# Antibody Fv variants against an XRE family transcriptional regulator

The target was an XRE family DNA-binding transcriptional regulator from Bacillota, possibly a single domain of it.

Target sequence: MIVYDRLWNTMTQKGVTQYRLVVNGISHSTLARLKKNQTVNTDTLNKLCSILNCDIEEIVEYRAE

Starting Fv, with heavy (HC) and light (LC) chains each numbered sequentially: VH: EVQLVQSGAEVKKPGESLKISCKGSGYTSSKFRDGWVRQMPGKGLEWMGIIVAADSYTRYSPSFQGQVTISADKSITTAYLQWSSLKASDTAMYYCARLLALYDNYYAYWGQGTLVTVSS VL: DIVMTQTPLSSPVTLGQPASISCRSSQSLVDPAGNNLLSWLQQRPGQPPRLLIYKASNRFSGVPDRFSGSGAGTDFTLKISRVEAEDVGVYYCMQSNQLPQTFGGGTKVEIK

Here is the predicted structure of the unmutated complex.
């Protein structure tokens, strides 16, 4: 299962709000999908890494089930 | 296993500068995130700030903003806490704490502490 | 800032009896994924803090199963099912949902 728990942790550590994601091009619907660990475009992952100045491993995690 | 080793105890006078260190040993990553925590004698824990070593991004508690500098050298997995001019009120135990992984929000590893004593 | 309030301030306990520590936050500790970002730390006399519980209820590696965490939102509890001599110390809750990260005032557990 792909989860985005790391995304919210990275945002907290770097002081980035959800509002700052929106003004930098992450739609509200994309945020809702991320909160529910639903499928998003890899372009969304590119944007998140760019906005947060981080690597992909700081955004996503694979949890084996 | 990961261990955080802090620099030794310091006895200083008001107005002196100081830089203390926190080095990771064992299995560690150059992409670490370290927090610094103050404990005044007989008191509780106070979060001072955090550094994201990969890009040297720092955030400070408002109480410590402008009072200290947090920095890191990722090539040796070391974080630093620095004062340009110590005050007697800086007398405290200082802990570094490191996230288990660079992506977690809880401090799994703690250094042994560095006692800083500032007196005339 | 999120204010963390711990009760009691001191918990004298007979060996082998349970102890219960409460932590309340001034704001929700639930992140966008639904996790409760509350940790419990133990500080034995003369020692650095040690992680016991993360995300409200997950026991950290090497922590005895007599320690358990529960709660959600703003109301959290740490329980020690049967207190041992080595459990003497000060226990802190800590929130990591917002910067600055903040600690509760601490609860001293001691043997009476």
């Amino acid at each position: 299962m792909i989860v985005y728990d790391r995304l919210w942790n990275t945002m907290t550590q770097k002081g980035v709000t959800q509002y700052r994601l929106v003004v930098n091009g992450i739609s509200h619907s994309t945020l809702a999908r991320l909160k529910k660990n639903q499928t998003v475009n890899t372009d969304t992952l590119n944007k998140l890494c760019s906005i947060l100045n981080c690597d992909i491993e700081e955004i996503v995690e694979y949890r084996a089930e | 296993e990961v261990q955080l080793v802090q620099s030794g105890a310091e006895v200083k006078k008001p107005g002196e500068s100081l830089k203390i260190s926190c080095k990771g040993s064992g299995y560690t990553s150059s992409k670490f995130r370290d927090g610094w925590v103050r404990q005044m004698p007989g008191k509780g824990l106070e979060w001072m700030g955090i550094i994201v070593a990969a890009d040297s991004y720092t955030r400070y508690s408002p109480s410590f903003q402008g009072q200290v500098t947090i920095s890191a050298d990722k090539s040796i997995t070391t974080a630093y806490l620095q004062w340009s001019s110590l005050k007697a009120s800086d007398t405290a135990m200082y802990y570094c704490a490191r996230l288990l992984a660079l992506y977690d929000n809880y401090y799994a590893y703690w250094g042994q502490g560095t006692l800083v004593t500032v007196s005339s | 800032d999120i204010v963390m309030t711990q009760t009691p301030l001191s918990s004298p306990v007979t060996l082998g009896q349970p102890a219960s520590i409460s932590c309340r936050s001034s704001q929700s500790l639930v992140d966008p994924a639904g996790n409760n970002l509350l940790s419990w730390l133990q500080q034995r006399p003369g020692q650095p803090p040690r992680l016991l519980i993360y995300k409200a209820s997950n026991r950290f590696s090497g922590v005895p199963d007599r320690f358990s965490g529960s709660g959600a939102g703003t109301d959290f509890t740490l329980k020690i099912s049967r207190v041992e001599a080595e459990d003497v110390g000060v226990y802190y809750c800590m929130q990591s949902n917002q910067l600055p990260q903040t600690f509760g005032g601490g609860t001293k557990v001691e043997i009476k």

All structures and binding effects described here were computed with a model, and none was measured.

## 1. LC N97S

LC N97S left predicted binding about where it was, so the starting Fv remained the working design. In this CDR-L3 position, asparagine and serine both only grazed target Thr12, which suggests that little depended on the side chain. HC Leu102 lost its contact with target Glu58, at no evident cost.

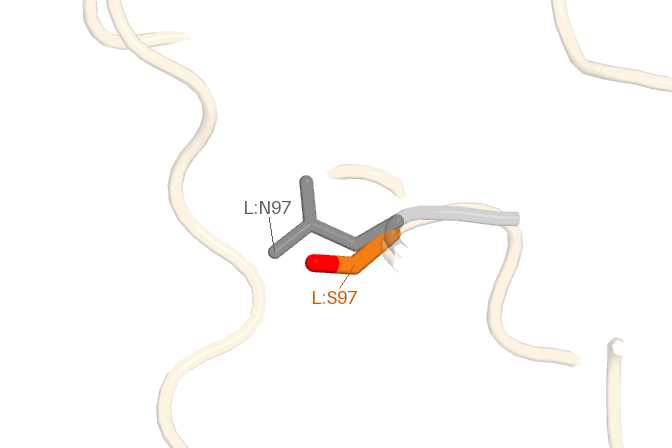
LC N97S, with no target residue near enough to draw; close-ups show the old side chain in gray, the new one in orange and target residues in blue. Here and below, any dashes link polar atoms that lie close in one sampled model; the text counts only contacts that most of the models share.

## 2. HC I50P/Y103K

HC I50P/Y103K came out behind in the prediction and was dropped. HC Ile50 in CDR-H2 had rested against target Gln13, and HC Tyr103 in CDR-H3 against target Arg6 and Glu58. The variant could not be placed reliably, so its contacts were unknown. Proline may have distorted the backbone, or lysine may have been repelled by target Arg6.

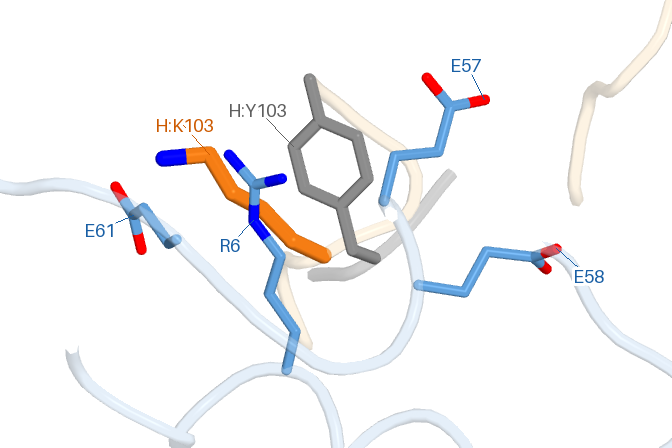
HC Y103K laid onto the earlier design's pose, with target Arg6, Glu57, Glu58 and Glu61.

## 3. HC Y57D

With HC Y57D, predicted binding was far stronger, and this variant became the working design. The CDR-H2 tyrosine had lain against target Lys14 and hydrogen-bonded to its backbone. Aspartate formed a salt bridge with that lysine, while HC Arg59 took over the backbone bond. HC Lys31 also gained packing against target Glu57, and HC Tyr103 a hydrogen bond to it. The charge pair is a tempting explanation, but removing a bulky ring may itself have let the interface settle better.

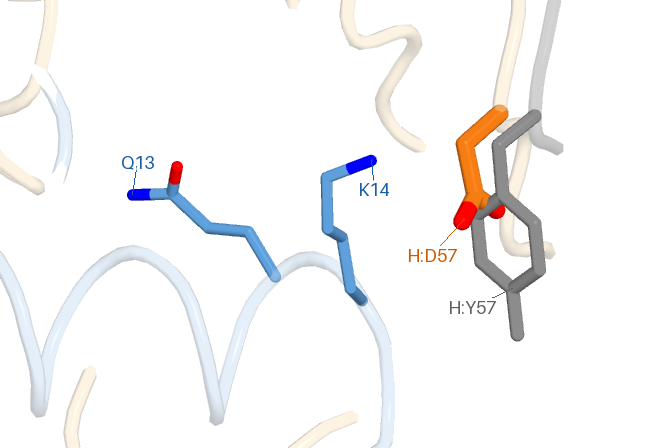
HC Y57D beside target Gln13 and Lys14.

## 4. LC P32Y/L99H

The calculation strongly disfavored LC P32Y/L99H, and neither replacement was kept. LC Pro32 in CDR-L1 had fitted against target Trp8 and Lys35, and LC Leu99 in CDR-L3 against target Thr12 and Gln13. No dependable binding geometry emerged for the variant. Exchanging these aliphatic side chains for more polar aromatic rings plausibly spoiled the fit, though either replacement could have been responsible.

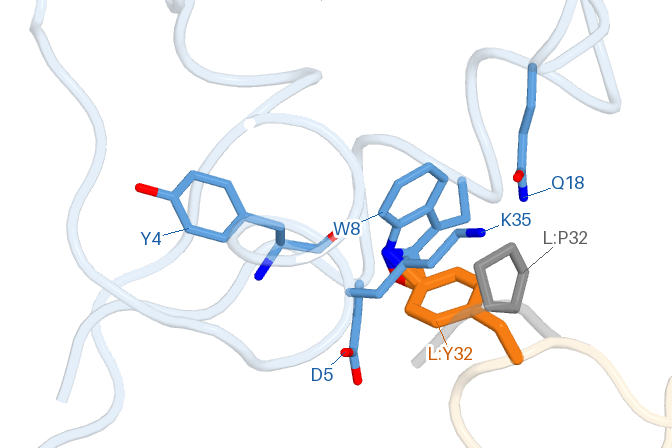
LC P32Y with target Tyr4, Asp5, Trp8, Gln18 and Lys35.

## 5. HC Y103H/LC L99H

HC Y103H/LC L99H was predicted to bind far more weakly and was set aside. HC His103 kept the tyrosine's packing with target Arg6 and Glu58 and its backbone bond to target Asn9. It lost packing against target Glu57, but hydrogen-bonded to that residue's backbone and to target Arg6. LC His99 touched target Thr12 and Gln13, as leucine had. These modest changes did not explain so large a loss, although burying polar imidazoles may have been costly.

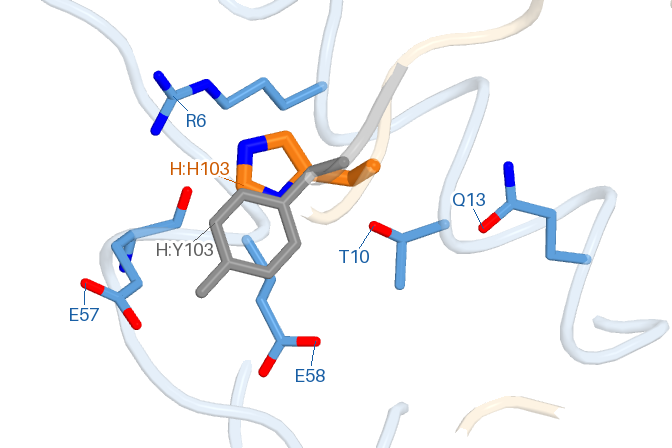
HC Y103H among target Arg6, Thr10, Gln13, Glu57 and Glu58.

## 6. HC V52D/LC A33M

Predicted binding was weaker for HC V52D/LC A33M, so the working design stood. In CDR-H2, aspartate exchanged valine's packing against target Lys14 for a salt bridge, but brought negative charge close to target Glu58. HC Arg33 also lost its hold on target Thr10 and approached the like charge of target Lys14. In CDR-L1, methionine pressed against target Asp5, Trp8 and Lys35, which alanine had scarcely reached. The repulsions may have outweighed the new contacts, but neither replacement was tested alone.

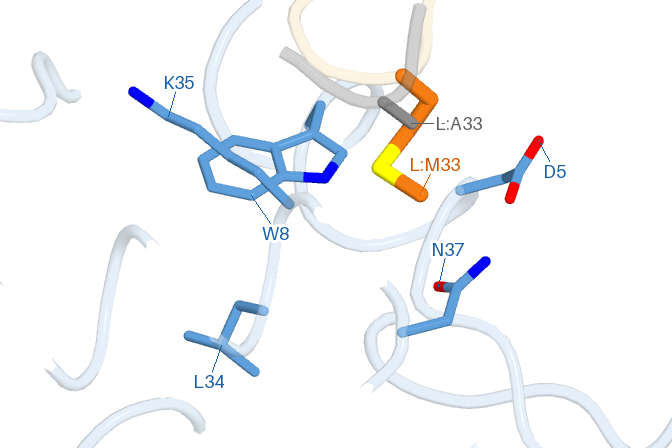
LC A33M with target Asp5, Trp8, Leu34, Lys35 and Asn37.

## 7. HC D57S/D104T

HC D57S/D104T came out ahead in the prediction, and both replacements entered the working design. HC Ser57 gave up the salt bridge and only brushed target Lys14, while HC Arg59 lost its bond to that residue's backbone. In CDR-H3, HC Thr104 kept the backbone hydrogen bond that aspartate had made to target Gln13. The contacts therefore did not account for the gain. One possibility is that a neutral side chain paid less than a carboxylate for shedding water at the interface.

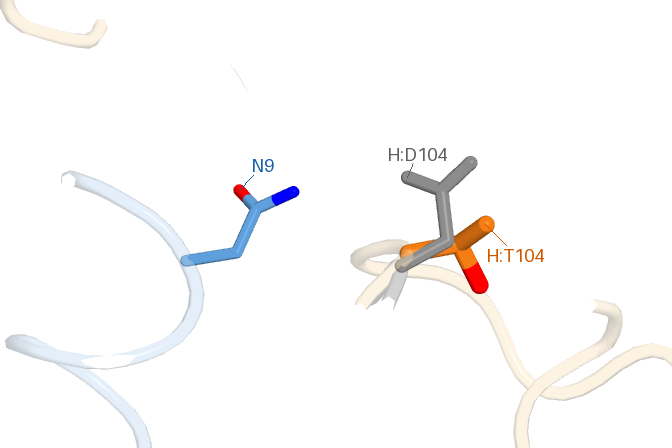
HC D104T near target Asn9.

## 8. HC R33Y/LC A33I

HC R33Y/LC A33I was disfavored by the calculation and went no further. HC Arg33 in CDR-H1 had hydrogen-bonded to target Thr10 and Gln13 and paired with target Glu58, whereas tyrosine merely leaned on target Gln13. HC Asn105 also lost its bond to target Asn9. LC Ile33 made fuller contact than alanine with target Asp5, Trp8 and Lys35. Losing the arginine's polar network was a plausible cause, though the bulkier isoleucine may have contributed.

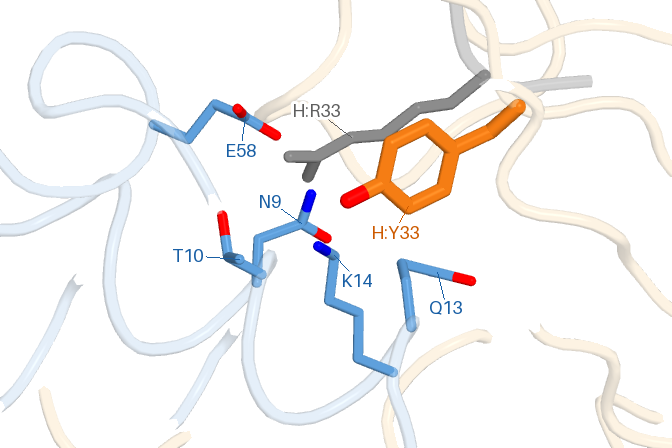
HC R33Y with target Asn9, Thr10, Gln13, Lys14 and Glu58.

## 9. LC L37Q/S96T

LC L37Q/S96T was predicted to bind more tightly and became the working design. LC Leu37 in CDR-L1 had made no consistent target contact, but glutamine hydrogen-bonded to target Asn9. HC Asn105 switched its hydrogen bond from target Asn9 to Gln13, and HC Arg59 regained the backbone of target Lys14. In CDR-L3, threonine skimmed target Thr12 just as serine had. An amide suits an asparagine partner and may explain the gain, but an indirect effect of LC Thr96 could not be excluded.

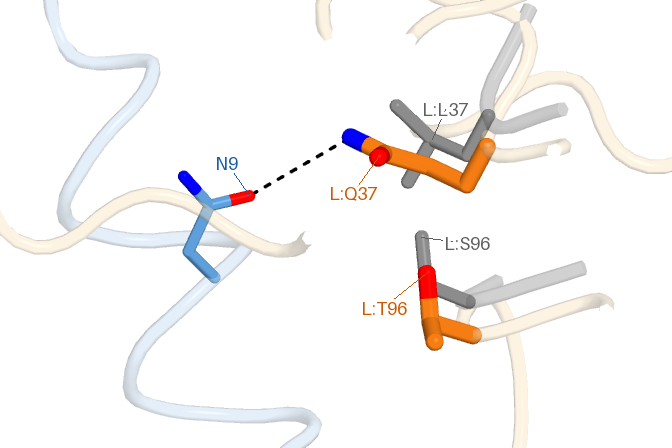
LC L37Q/S96T with target Asn9.

## 10. HC L99F

HC L99F came out about level in the prediction and was not adopted. The CDR-H3 leucine had hardly reached target Gln13, while the larger phenylalanine lay against it. Extra nonpolar contact with this polar side chain apparently offered little.

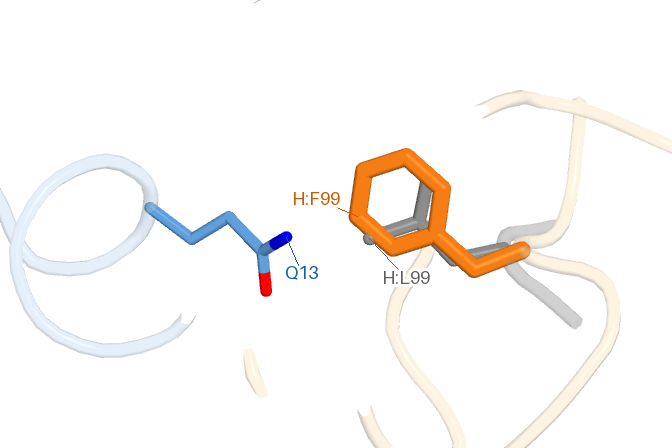
HC L99F next to target Gln13.

## 11. HC T104S/LC D31N

The calculation showed no clear preference for HC T104S/LC D31N, leaving the working design unchanged. HC Ser104 retained the hydrogen bond to target Gln13, as expected for a bond made by the backbone. LC Asn31 in CDR-L1 stayed at the fringe of target Trp8 and Asn9, like the aspartate before it. LC Asn35 lost its bond to target Asp5 without a noticeable net penalty.

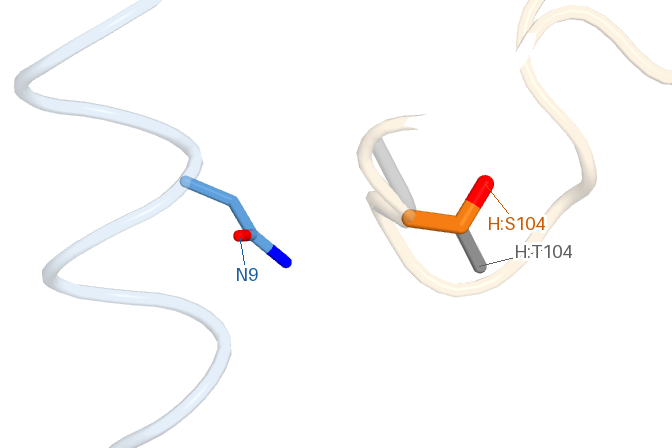
HC T104S near target Asn9.

## 12. HC Y103R/LC Q98Y

HC Y103R/LC Q98Y was predicted to bind more weakly and was discarded. Arginine kept the backbone bond to target Asn9, but lost the tyrosine's packing against target Arg6, Glu57 and Glu58 and put positive charge beside target Arg6. In CDR-L3, LC Tyr98 was as marginal to target Thr12 as glutamine had been. The contacts pointed to the HC replacement as the likelier cause.

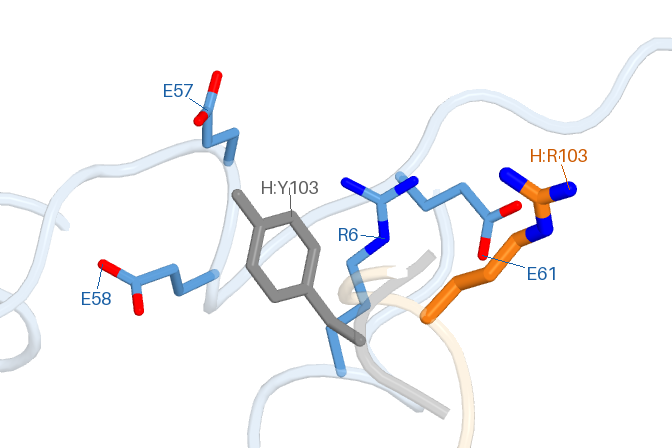
HC Y103R with target Arg6, Glu57, Glu58 and Glu61.

## 13. HC Y103R

On its own, HC Y103R came out far behind in the prediction and was not kept. The ring's packing again gave way to a like-charge approach to target Arg6, and this time the backbone bond to target Asn9 disappeared too. Despite the nearby glutamates, this site seemed to suit a neutral aromatic side chain much better than a cation. LC Q98Y may have softened the loss in the previous variant, though its own contacts did not show how.

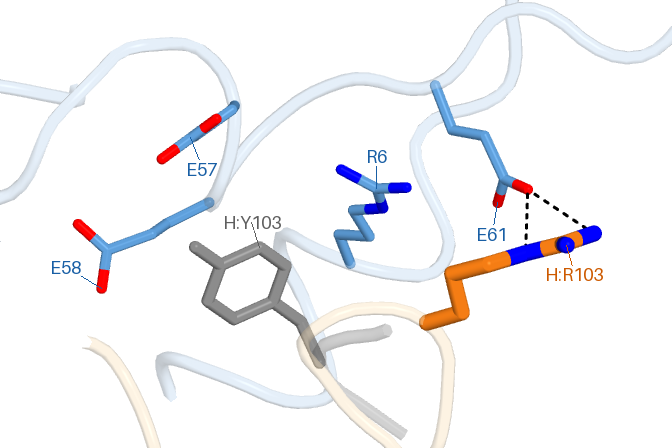
HC Y103R beside target Arg6, Glu57, Glu58 and Glu61.

## 14. LC P32V

Predicted binding was weaker with LC P32V, so proline stayed. Both residues sat against target Trp8 and Lys35, leaving no obvious explanation in the contacts. Proline's ring may have matched the tryptophan face better, or held CDR-L1 in a more suitable shape.

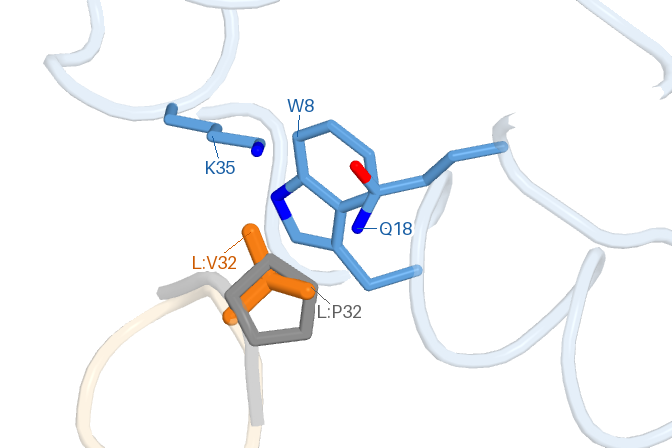
LC P32V with target Trp8, Gln18 and Lys35.

## 15. HC L99N/LC A33R

HC L99N/LC A33R was heavily disfavored by the calculation and was dropped. HC Asn99, like leucine, made only glancing contact with target Gln13. Where LC Ala33 had touched target Asp5, arginine added a salt bridge to it, spread over target Trp8, Lys35 and Asn37, and bonded to the backbone of target Lys35. However, LC Asn35 lost its bond to target Asp5, and HC Tyr103 its packing against target Glu58. The arginine may have displaced more useful interactions, or the asparagine may have unsettled CDR-H3.

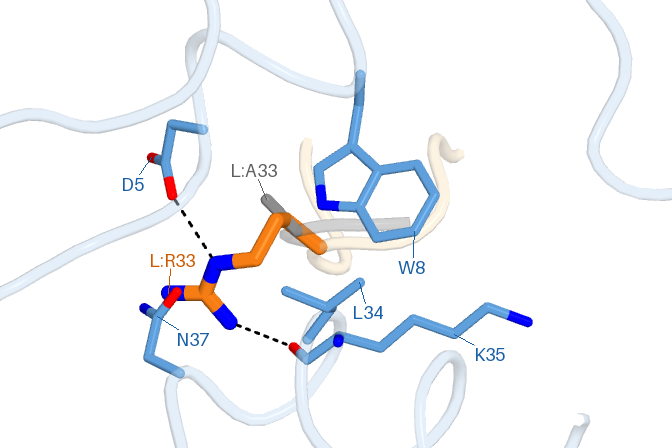
LC A33R among target Asp5, Trp8, Leu34, Lys35 and Asn37.

## 16. HC N105S

HC N105S made little difference to predicted binding, and asparagine was retained. This CDR-H3 residue had rested on target Asn9 and hydrogen-bonded to target Gln13, whereas the shorter serine scarcely reached either. Those contacts seemed dispensable, perhaps because other binder residues already engaged both partners.

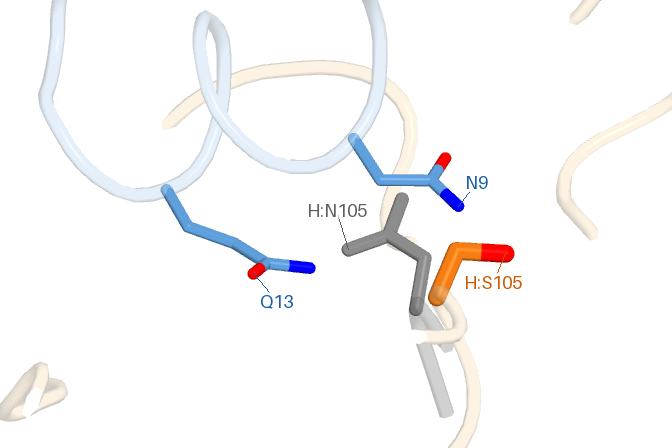
HC N105S with target Asn9 and Gln13.

## 17. HC S57D

HC S57D roughly tied with the working design in the prediction and was not carried forward. Aspartate made closer contact than serine with target Lys14, but formed no salt bridge this time. The tie suggested that variant 3 had gained mainly by removing tyrosine, and variant 7 mainly through HC D104T, although the background had since changed.

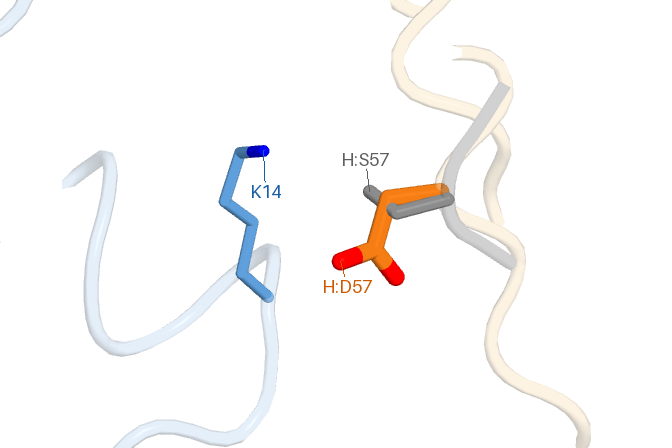
HC S57D beside target Lys14.

## 18. HC S57T

With HC S57T, predicted binding was essentially unchanged, and serine stayed. Threonine's extra methyl group went with fuller packing against target Lys14, but no evident benefit. The position appeared to accept several small polar side chains about equally.

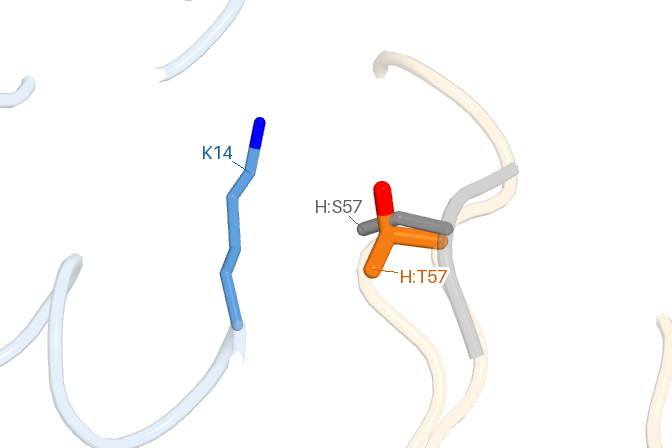
HC S57T next to target Lys14.

## The final design and what the target wants

The best design overall was variant 9, which carried HC Y57S/D104T and LC L37Q/S96T relative to the start. It was predicted to bind far more tightly than the starting Fv, with a confidently modelled interface.

Final sequence: VH: EVQLVQSGAEVKKPGESLKISCKGSGYTSSKFRDGWVRQMPGKGLEWMGIIVAADSSTRYSPSFQGQVTISADKSITTAYLQWSSLKASDTAMYYCARLLALYTNYYAYWGQGTLVTVSS VL: DIVMTQTPLSSPVTLGQPASISCRSSQSLVDPAGNNQLSWLQQRPGQPPRLLIYKASNRFSGVPDRFSGSGAGTDFTLKISRVEAEDVGVYYCMQTNQLPQTFGGGTKVEIK

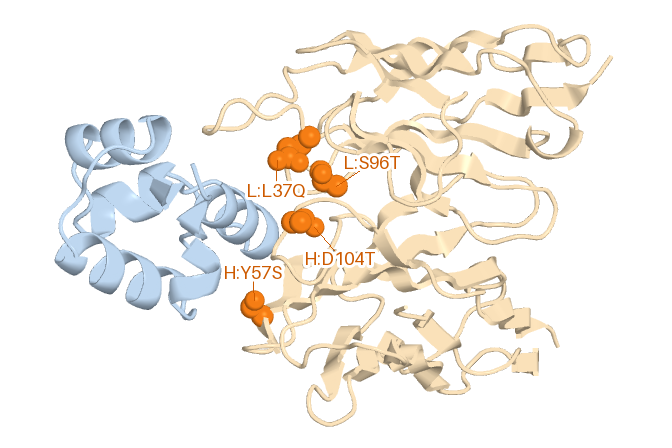
The whole final complex, with the target in pale blue, the binder in pale orange and side chains that differ from the start as orange spheres.

The predictions most clearly favored keeping an aromatic HC Tyr103 against target Arg6, Glu57 and Glu58, and a compact, rigid LC Pro32 against target Trp8 and Lys35. Single replacements at both positions weakened predicted binding. Paired replacements gave less direct support for HC Arg33, which linked target Thr10, Gln13 and Glu58, and for aliphatic HC Ile50, HC Val52 and LC Leu99 along target Thr12 to Lys14.

Around these, the modelled interface used complementary polar groups that were never varied. HC Lys31 paired with target Asp55 and Glu57, HC Asp55 with target Lys14 and Asn53, HC Arg59 with the backbone of target Lys14 and Gly15, and LC Asn35 with target Asp5.

The calculation also favored a small polar residue at HC 57, a small neutral hydroxyl residue at HC 104, and LC Gln37 facing target Asn9, introduced together with LC Thr96. It disfavored tyrosine at HC 57 and positive charge at HC 103. Every variant with histidine at LC 99 or a larger residue at LC 33 also fell behind, although each carried a second replacement. Added contacts alone were a poor guide, and the predictions tended to favor designs that preserved the central packing and kept like charges apart.